# Fitting a nanobody to a ComFB family protein

How can a binder cover hydrophobic side chains while satisfying the charges around them? The target, a late competence development ComFB family protein from Thermithiobacillus, posed this problem on a largely helical surface. Phenylalanine, methionine and isoleucine lay among acidic residues and an arginine, groups that are costly to take out of water without a polar partner.

All structures and binding effects described here came from computation, and none was measured in a laboratory.

Target sequence: MEFENVHNYFEHLVFNQVRKQLQDVSQDFCEDVACVALNSLPPRYVRQSVDLLFYMSIEESKEMEGRVEAAVTQAIEYVSTRMRDREGI

Starting nanobody (VHH): EVQLLESGGGLVQPGGSLRLSCAASGRISGIIIMAWFRQAPGKERELVSEIIVGRIKYYADSVKGRFTISRDNSKNTLYLQMNSLKPEDTAVYYCNAISYLNNEISNYWGQGTLVTVSS

Computed backbone of the complex, before any changes:
Amino acid sequence: MEFENVHNYFEHLVFNQVRKQLQDVSQDFCEDVACVALNSLPPRYVRQSVDLLFYMSIEESKEMEGRVEAAVTQAIEYVSTRMRDREGI
Amino acid sequence: EVQLLESGGGLVQPGGSLRLSCAASGRISGIIIMAWFRQAPGKERELVSEIIVGRIKYYADSVKGRFTISRDNSKNTLYLQMNSLKPEDTAVYYCNAISYLNNEISNYWGQGTLVTVSS
Repeated sequence: MEFENVHNYFEHLVFNQVRKQLQDVSQDFCEDVACVALNSLPPRYVRQSVDLLFYMSIEESKEMEGRVEAAVTQAIEYVSTRMRDREGI
Repeated sequence: EVQLLESGGGLVQPGGSLRLSCAASGRISGIIIMAWFRQAPGKERELVSEIIVGRIKYYADSVKGRFTISRDNSKNTLYLQMNSLKPEDTAVYYCNAISYLNNEISNYWGQGTLVTVSS
């Protein structure tokens, strides 16, 4: 039994934002940022993304994209601050 | 071992300007933060400004609007443009870089460059 069609709605949105906001950084950093961003967003699991597209207005979609953009930016700052704290500076 | 080297410090009158530079002796991979710290006599070292992932810039309140952090396209050189300098900006300024690669954090410090703001 495989669950290939069940996934978090925000995954692709977060991954795209990470690619947009981060260039020339390690894969490890990008993955840490993506995890923090996803964990800061409300859980939203879908069977294929089509269901959400049918039920979301254009304005709701733009608001959601803005929330994801902000979540990724905040995740970058969070992960970076944690690294500085671990180094004791 | 890669080392950071600061330059551009010196003696300047209040209201003057200085530009600090920081260069690495070799390549540092996976840099996520570059920063300037300073330590005045008898005080703890403090963060002056940092640039995260080459884009997100932060400034201490005491220098905001007067100092500008920048990094060149090579990611190996960090700058601090310091304008409208005040006597309280007198300190040794340190360059710092943090890299994150292969689940390891590496922290690099320079030796410091002295900035003196005095009449």

Numbering is sequential along each chain rather than by an antibody scheme. Residues belong to the binder unless marked as the target's.

In the starting model, Ile32 in the CDR1 loop lay against target Phe29 and Met83, as did Tyr100 in CDR3. In CDR2, Glu50 formed a salt bridge with target Arg84, and Tyr58 hydrogen-bonded to target Glu77. Each variant was built on, and compared with, the best design so far.

## p.Tyr100Lys

The change p.Tyr100Lys was predicted to be neutral and was not kept. Lysine preserved the backbone hydrogen bond to target Ser26 and the packing against target Asp28 and Met83. It lost target Phe29, but turned a hydrogen bond with target Asp32 into a salt bridge, which may have compensated.

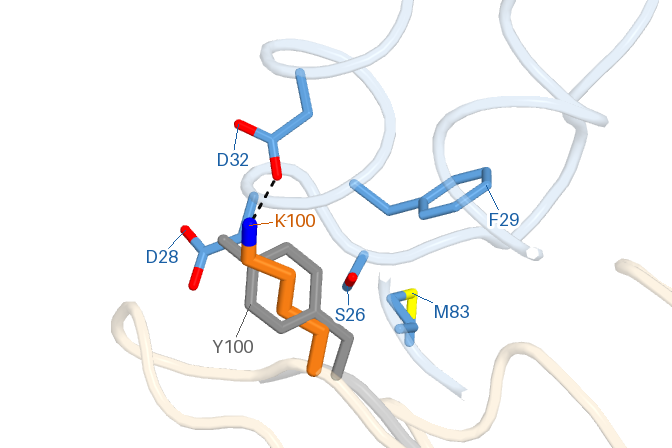
The change p.Tyr100Lys near target Phe29, Asp32 and Met83, with the old side chain gray, the new one orange and target residues blue. The close-ups each come from a single predicted structure, whose polar contacts are dashed; the description keeps to bonds found in a majority of the models.

## p.Asn96Lys/p.Leu101Val/p.Asn103Val/p.Ile105Tyr

This CDR3 variant underperformed in silico and was dropped. No reliable complex emerged. Asn96 had hydrogen-bonded to target Arg84, so lysine might have brought like charges together, while tyrosine might have crowded target Met83 and Glu87. No single change could be blamed.

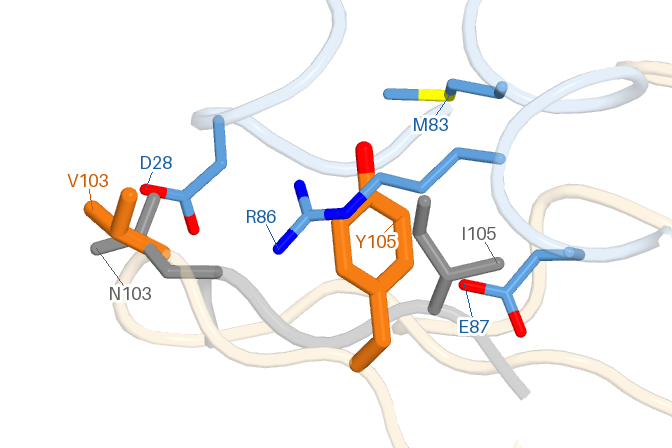
The changes p.Ile105Tyr and p.Asn103Val with target Asp28, Met83, Arg86 and Glu87.

## p.Tyr58Asn

With p.Tyr58Asn, the nanobody was expected to be a stronger binder, and it became the best design so far. Asparagine kept the hydrogen bond to target Glu77 without the ring's packing. Ile52 shifted from target Ser80 to Glu77, Ile32 reached target Ser80, and Ile56 reached target Thr73, although Val53 and Arg55 each gave up an interaction. The smaller donor perhaps let its neighbors settle better against the helix.

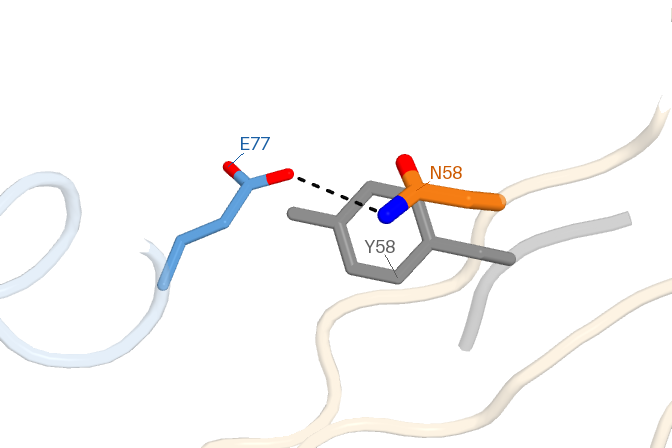
The change p.Tyr58Asn beside target Glu77.

## p.Gly30Met/p.Ile32Phe/p.Glu50Asp/p.Ile52His

This combination was predicted to be strongly deleterious, and its placement on the target was uncertain. Phenylalanine may have been too bulky for the space beside target Phe29 and Met83, or aspartate too short to reach target Arg84. All four changes were discarded.

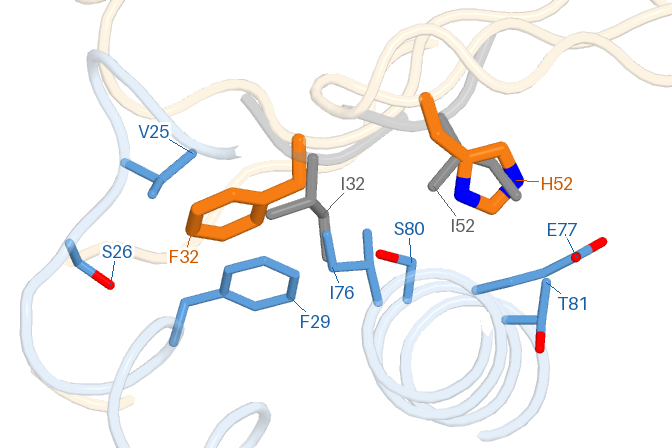
The changes p.Ile32Phe and p.Ile52His, laid onto the earlier design's pose, with target Phe29, Glu77 and Ser80.

## p.Ile32Gly

On its own, p.Ile32Gly was expected to give a much weaker binder. No dependable binding mode was found. Glycine removed the side chain that had covered target Phe29, Ser80 and Met83, and probably loosened CDR1 as well. Ile32 stayed.

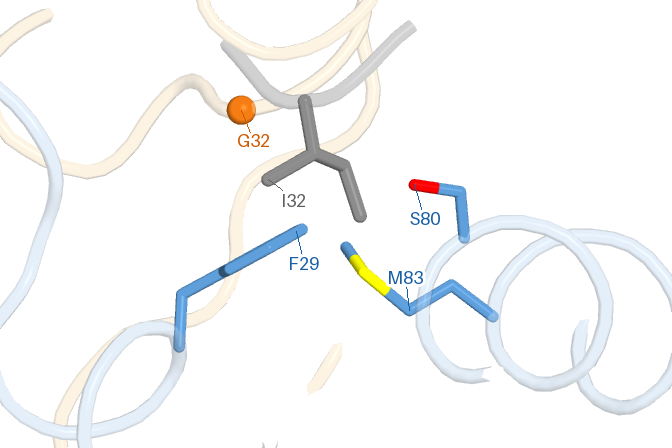
The change p.Ile32Gly with target Phe29, Ser80 and Met83.

## p.Ile98Leu/p.Ile105Val

Together, these CDR3 changes outperformed the best design so far in silico and were carried forward. Leu98 still lay along target Arg84, but touched target Met83 where isoleucine had touched target Ile89. Val105 covered target Met83 and Glu87 as its predecessor had. Leucine branches farther from the backbone, which may have suited the methionine, though neither change was tested alone.

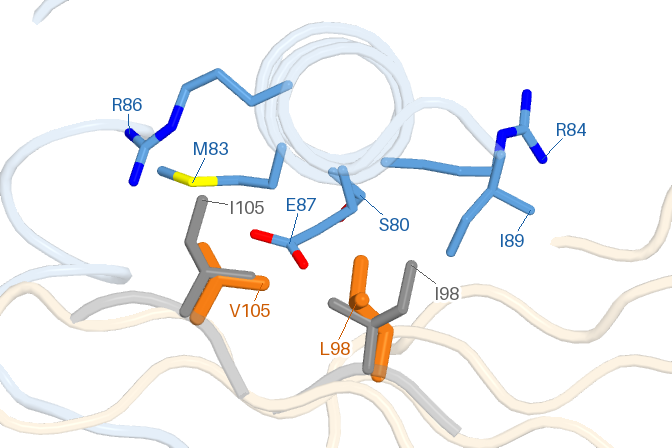
The changes p.Ile98Leu and p.Ile105Val with target Met83, Arg84, Glu87 and Ile89.

## p.Gly30Lys/p.Leu98Asp

The variant underperformed badly in silico and was rejected. Asp98 formed a salt bridge with target Arg84 but no longer covered target Met83, and framework Trp109 lost target Ile89. Lys30 only grazed the target. Since Glu50 already paired with that arginine, another carboxylate may have been poor compensation for hydrophobic packing.

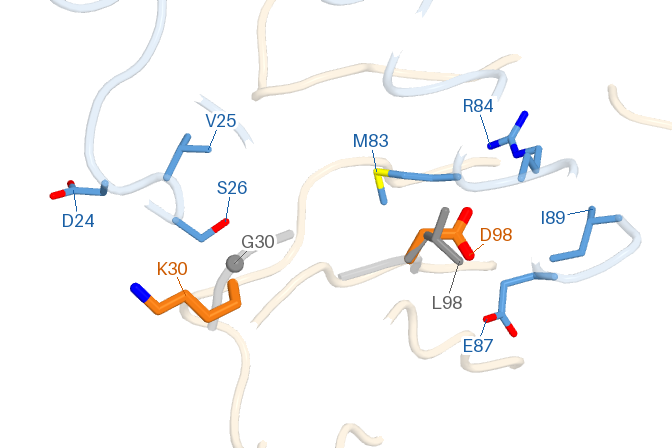
The changes p.Leu98Asp and p.Gly30Lys with target Ser26, Met83 and Arg84.

## p.Ile56Asp/p.Leu98Ile

These changes were predicted to be deleterious and were not adopted. Ile56 had rested on target Thr73, Ile76 and Glu77, whereas aspartate made no lasting contact, possibly repelled by the glutamate. Asn58 also lost its hydrogen bond there, and Ile98 moved from target Met83 back to Ile89.

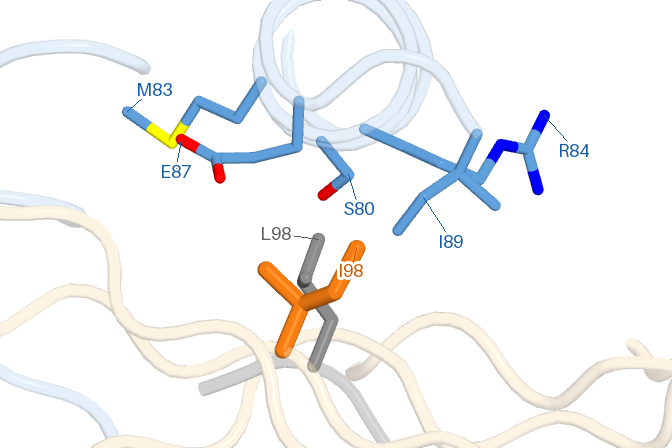
The change p.Leu98Ile with target Met83, Arg84 and Ile89.

## p.Ile28Thr

A weaker binder was expected from p.Ile28Thr, so isoleucine remained. Neither side chain at this CDR1 position consistently touched the target, and the only difference was added packing of Ile52 against target Ser80. The contacts did not explain the result.

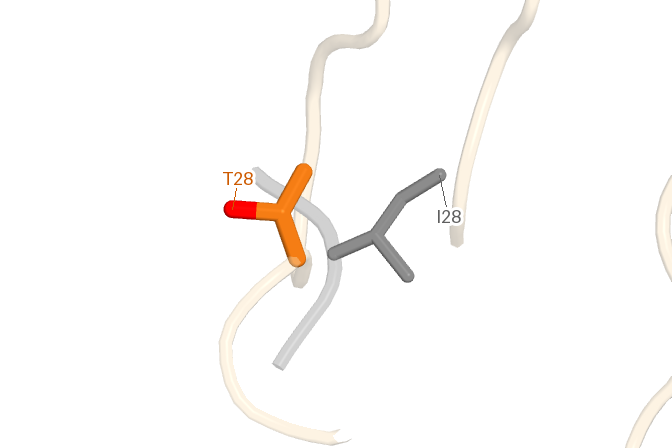
The change p.Ile28Thr, with no target residue close enough to draw.

## p.Lys57Ile

In CDR2, p.Lys57Ile underperformed in silico and was set aside. Neither lysine nor isoleucine engaged the target. Nearby packing shifted, with Val53 exchanging target Val25 for Ile76 and Ile32 leaving target Ser80, but no clear cause emerged.

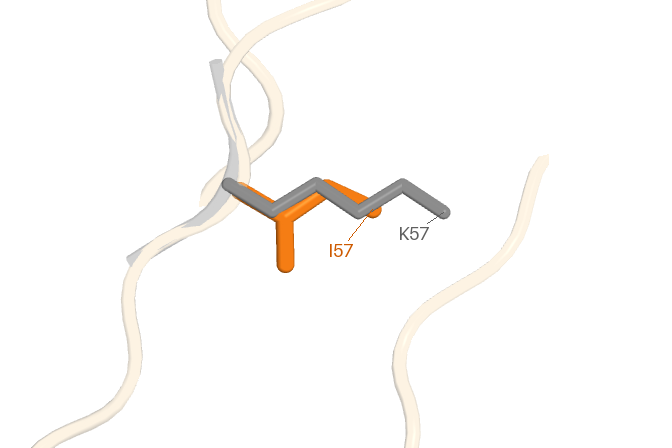
The change p.Lys57Ile, with no target residue near enough to show.

## p.Tyr100Leu

The prediction for p.Tyr100Leu was strongly deleterious, and tyrosine stayed. Yet leucine kept the backbone hydrogen bond to target Ser26 and still touched target Asp28, Phe29 and Met83. Elsewhere, Ile32 lost target Ser80 and Ile56 lost target Thr73. Lysine had been tolerated in an earlier design, so a ring was not essential; perhaps short, branched leucine lacked the reach of either.

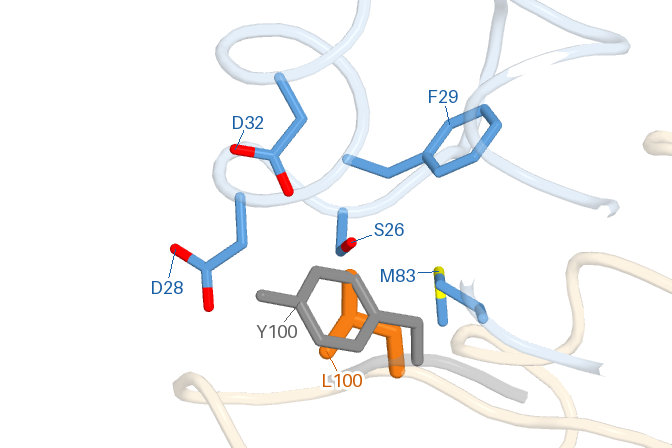
The change p.Tyr100Leu with target Ser26, Asp28, Phe29 and Met83.

## p.Gly30Asn/p.Ile32Thr/p.Tyr100Phe/p.Leu101Phe

This variant was predicted to be neutral and was not carried forward. Phe100 reproduced tyrosine's contacts, suggesting that the hydroxyl was dispensable. Thr32 lost target Ser80 but still covered target Phe29 and Met83, plausibly because threonine branches at the β-carbon as isoleucine does. Asn30 and Phe101 merely brushed the target.

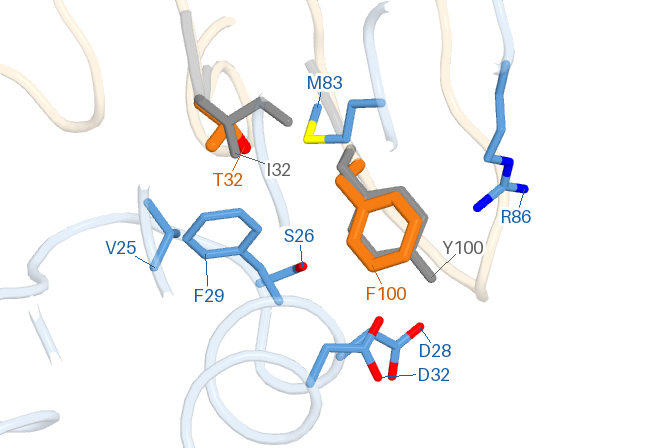
The changes p.Tyr100Phe and p.Ile32Thr with target Ser26, Phe29 and Met83.

## p.Arg55Gly/p.Lys57Ile/p.Leu101Ser/p.Ser106Asn

These changes were expected to yield a stronger binder, and all entered the best design so far. None of the four positions made substantial contact before or after. Framework Lys75 gained a salt bridge with target Asp24, while Ile56 lost target Ile76. Altered loop geometry might have been responsible, but no change could be singled out. Since p.Lys57Ile had underperformed alone, it was either outweighed or behaved differently in this company.

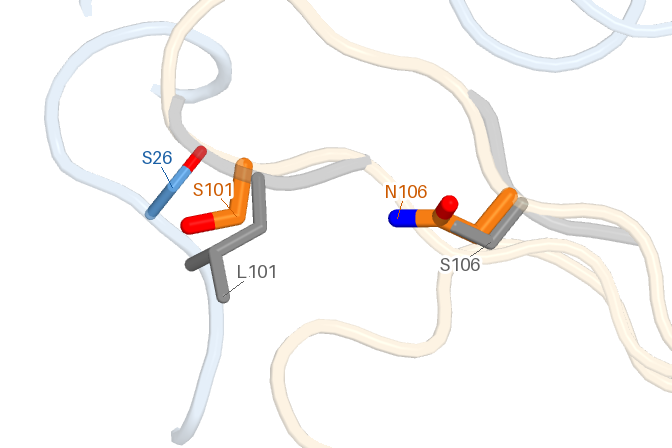
The changes p.Leu101Ser and p.Ser106Asn with target Ser26.

## p.Ile33Gln/p.Val53Leu

This pair fell far short in silico and was discarded. The complex could not be modelled with confidence. Ile33 had lain against target Ser80 and Arg84, and Val53 against target Leu22, Val25 and Phe29. Added polarity at the first position or added length at the second could have spoiled the fit.

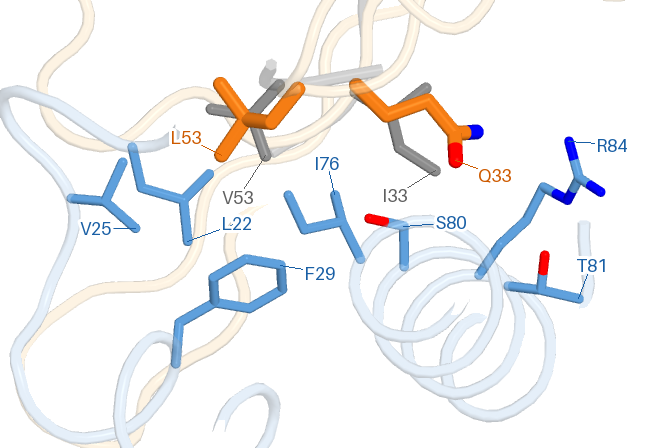
The changes p.Val53Leu and p.Ile33Gln with target Leu22, Val25, Phe29, Ser80 and Arg84.

## p.Gly54Leu/p.Asn96Leu

A much weaker binder was expected, and neither leucine was kept. Both nevertheless added packing: Leu54 against target Gln21 and Ile76, and Leu96 against target Ile89. Meanwhile, Ile56 lost target Thr73, and Asn107 moved from target Ile89 to Glu87. Glycine allows backbone angles that other residues resist, so replacing it may have strained CDR2.

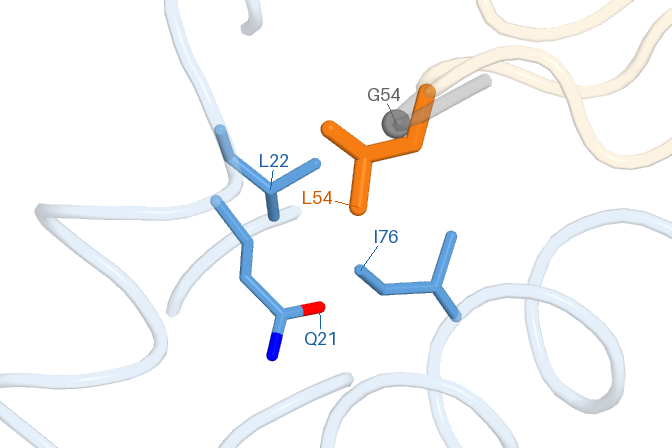
The change p.Gly54Leu with target Gln21, Leu22 and Ile76.

## p.Ile32Ser/p.Asn107Tyr

The two changes were predicted to be severely deleterious and were dropped. No trustworthy complex was obtained. Serine lacks threonine's methyl group and, like glycine, probably left target Phe29 and Met83 poorly covered. Tyrosine in place of Asn107, which had touched target Ile89, may also have contributed.

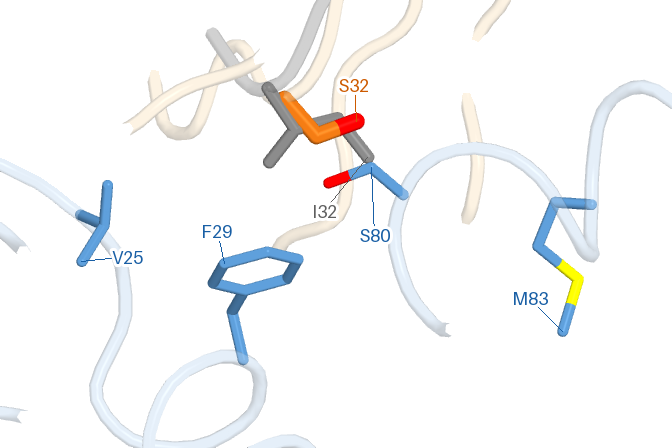
The change p.Ile32Ser with target Phe29, Ser80 and Met83.

## p.Ile31Gly/p.Leu98Ile/p.Ser99Gln/p.Asn106Pro

This variant underperformed by a wide margin in silico and was rejected. Its orientation on the target remained unresolved. Of the replaced residues, only Leu98 had packed firmly, against target Met83 and Arg84. Glycine and proline may additionally have distorted CDR1 and CDR3.

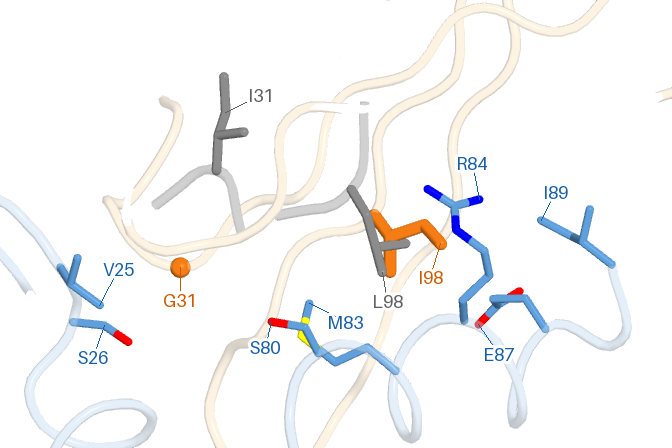
The changes p.Leu98Ile and p.Ile31Gly with target Val25, Met83 and Arg84.

## p.Ile32Leu/p.Gly54Ala/p.Leu98Trp/p.Asn102Asp

The combination was expected to be a far weaker binder and was not kept. Trp98 extended to target Glu87 and Ala54 reached target Gln21 and Ile76, but Leu32 retained only target Phe29. Asp102 lost asparagine's light contact with target Asp28, perhaps through repulsion. The Lys75 salt bridge and the Tyr100 backbone hydrogen bond also disappeared, suggesting that the new shapes displaced the binder.

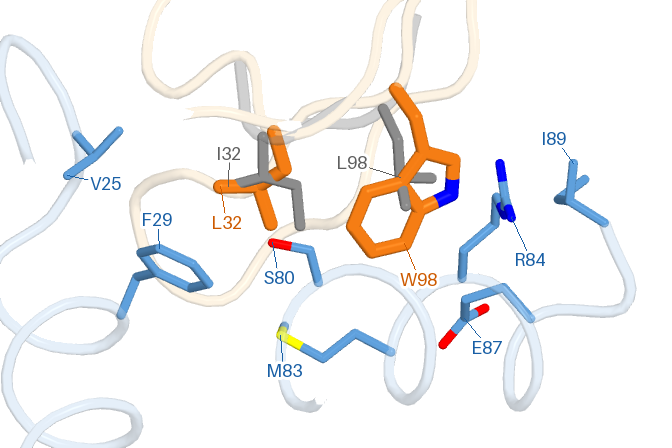
The changes p.Leu98Trp and p.Ile32Leu with target Phe29, Met83, Arg84 and Glu87.

## p.Ile33Arg/p.Glu50Ser/p.Tyr100Trp/p.Asn102Ser

These changes were predicted to be highly deleterious and were discarded. No convincing binding mode appeared. The variant removed Glu50, the partner of target Arg84, while placing another arginine nearby, a likely electrostatic penalty. The effect of tryptophan could not be separated from this.

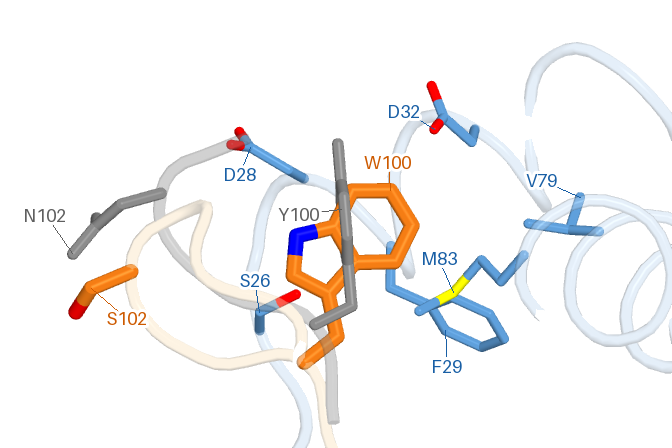
The changes p.Tyr100Trp and p.Asn102Ser with target Asp28, Phe29 and Met83.

## The final design

The best design overall carried p.Arg55Gly/p.Lys57Ile/p.Tyr58Asn/p.Ile98Leu/p.Leu101Ser/p.Ile105Val/p.Ser106Asn. It was expected to be a much stronger binder than the starting nanobody, although its modelled interface was only moderately certain.

Final sequence: EVQLLESGGGLVQPGGSLRLSCAASGRISGIIIMAWFRQAPGKERELVSEIIVGGIINYADSVKGRFTISRDNSKNTLYLQMNSLKPEDTAVYYCNALSYSNNEVNNYWGQGTLVTVSS

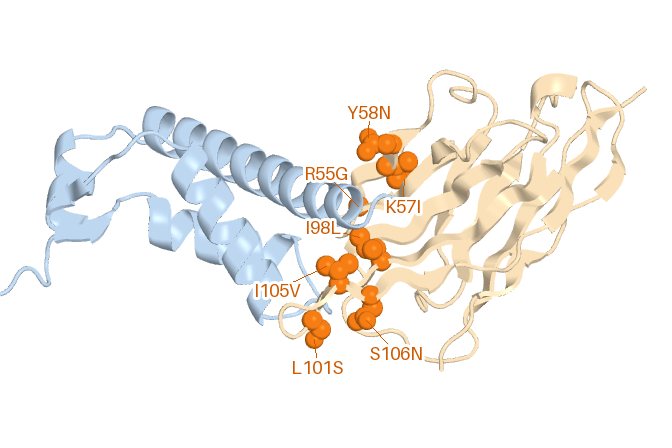
The whole final complex, with the target pale blue, the binder pale orange and side chains that differ from the start as orange spheres.

## What this target wants from a binder

The predictions favored closely fitted hydrophobic cover for target Phe29 and Met83. Position 32 appeared to need a β-branched side chain, isoleucine or possibly threonine. Position 100 accepted tyrosine, phenylalanine or, in the starting design, lysine, but not leucine. Leu98 and Val105, favored as a pair, completed the cover of the methionine, with aliphatic Ile33, Val53 and Ile56 packing alongside.

Around this core, the favored model paired Glu50 with target Arg84, Lys75 with target Asp24, and the small donor Asn58 with target Glu77. The CDR3 backbone hydrogen-bonded to target Ser26 and Asp28.

The predictions argued against stripping the side chain from position 32. More tentatively, because these changes came in groups, they disfavored acids at 56 and 98, positive charge near target Arg84, and replacement of Gly54. Extra contacts alone did not ensure stronger predicted binding, and even residues that made no steady contact could alter the outcome.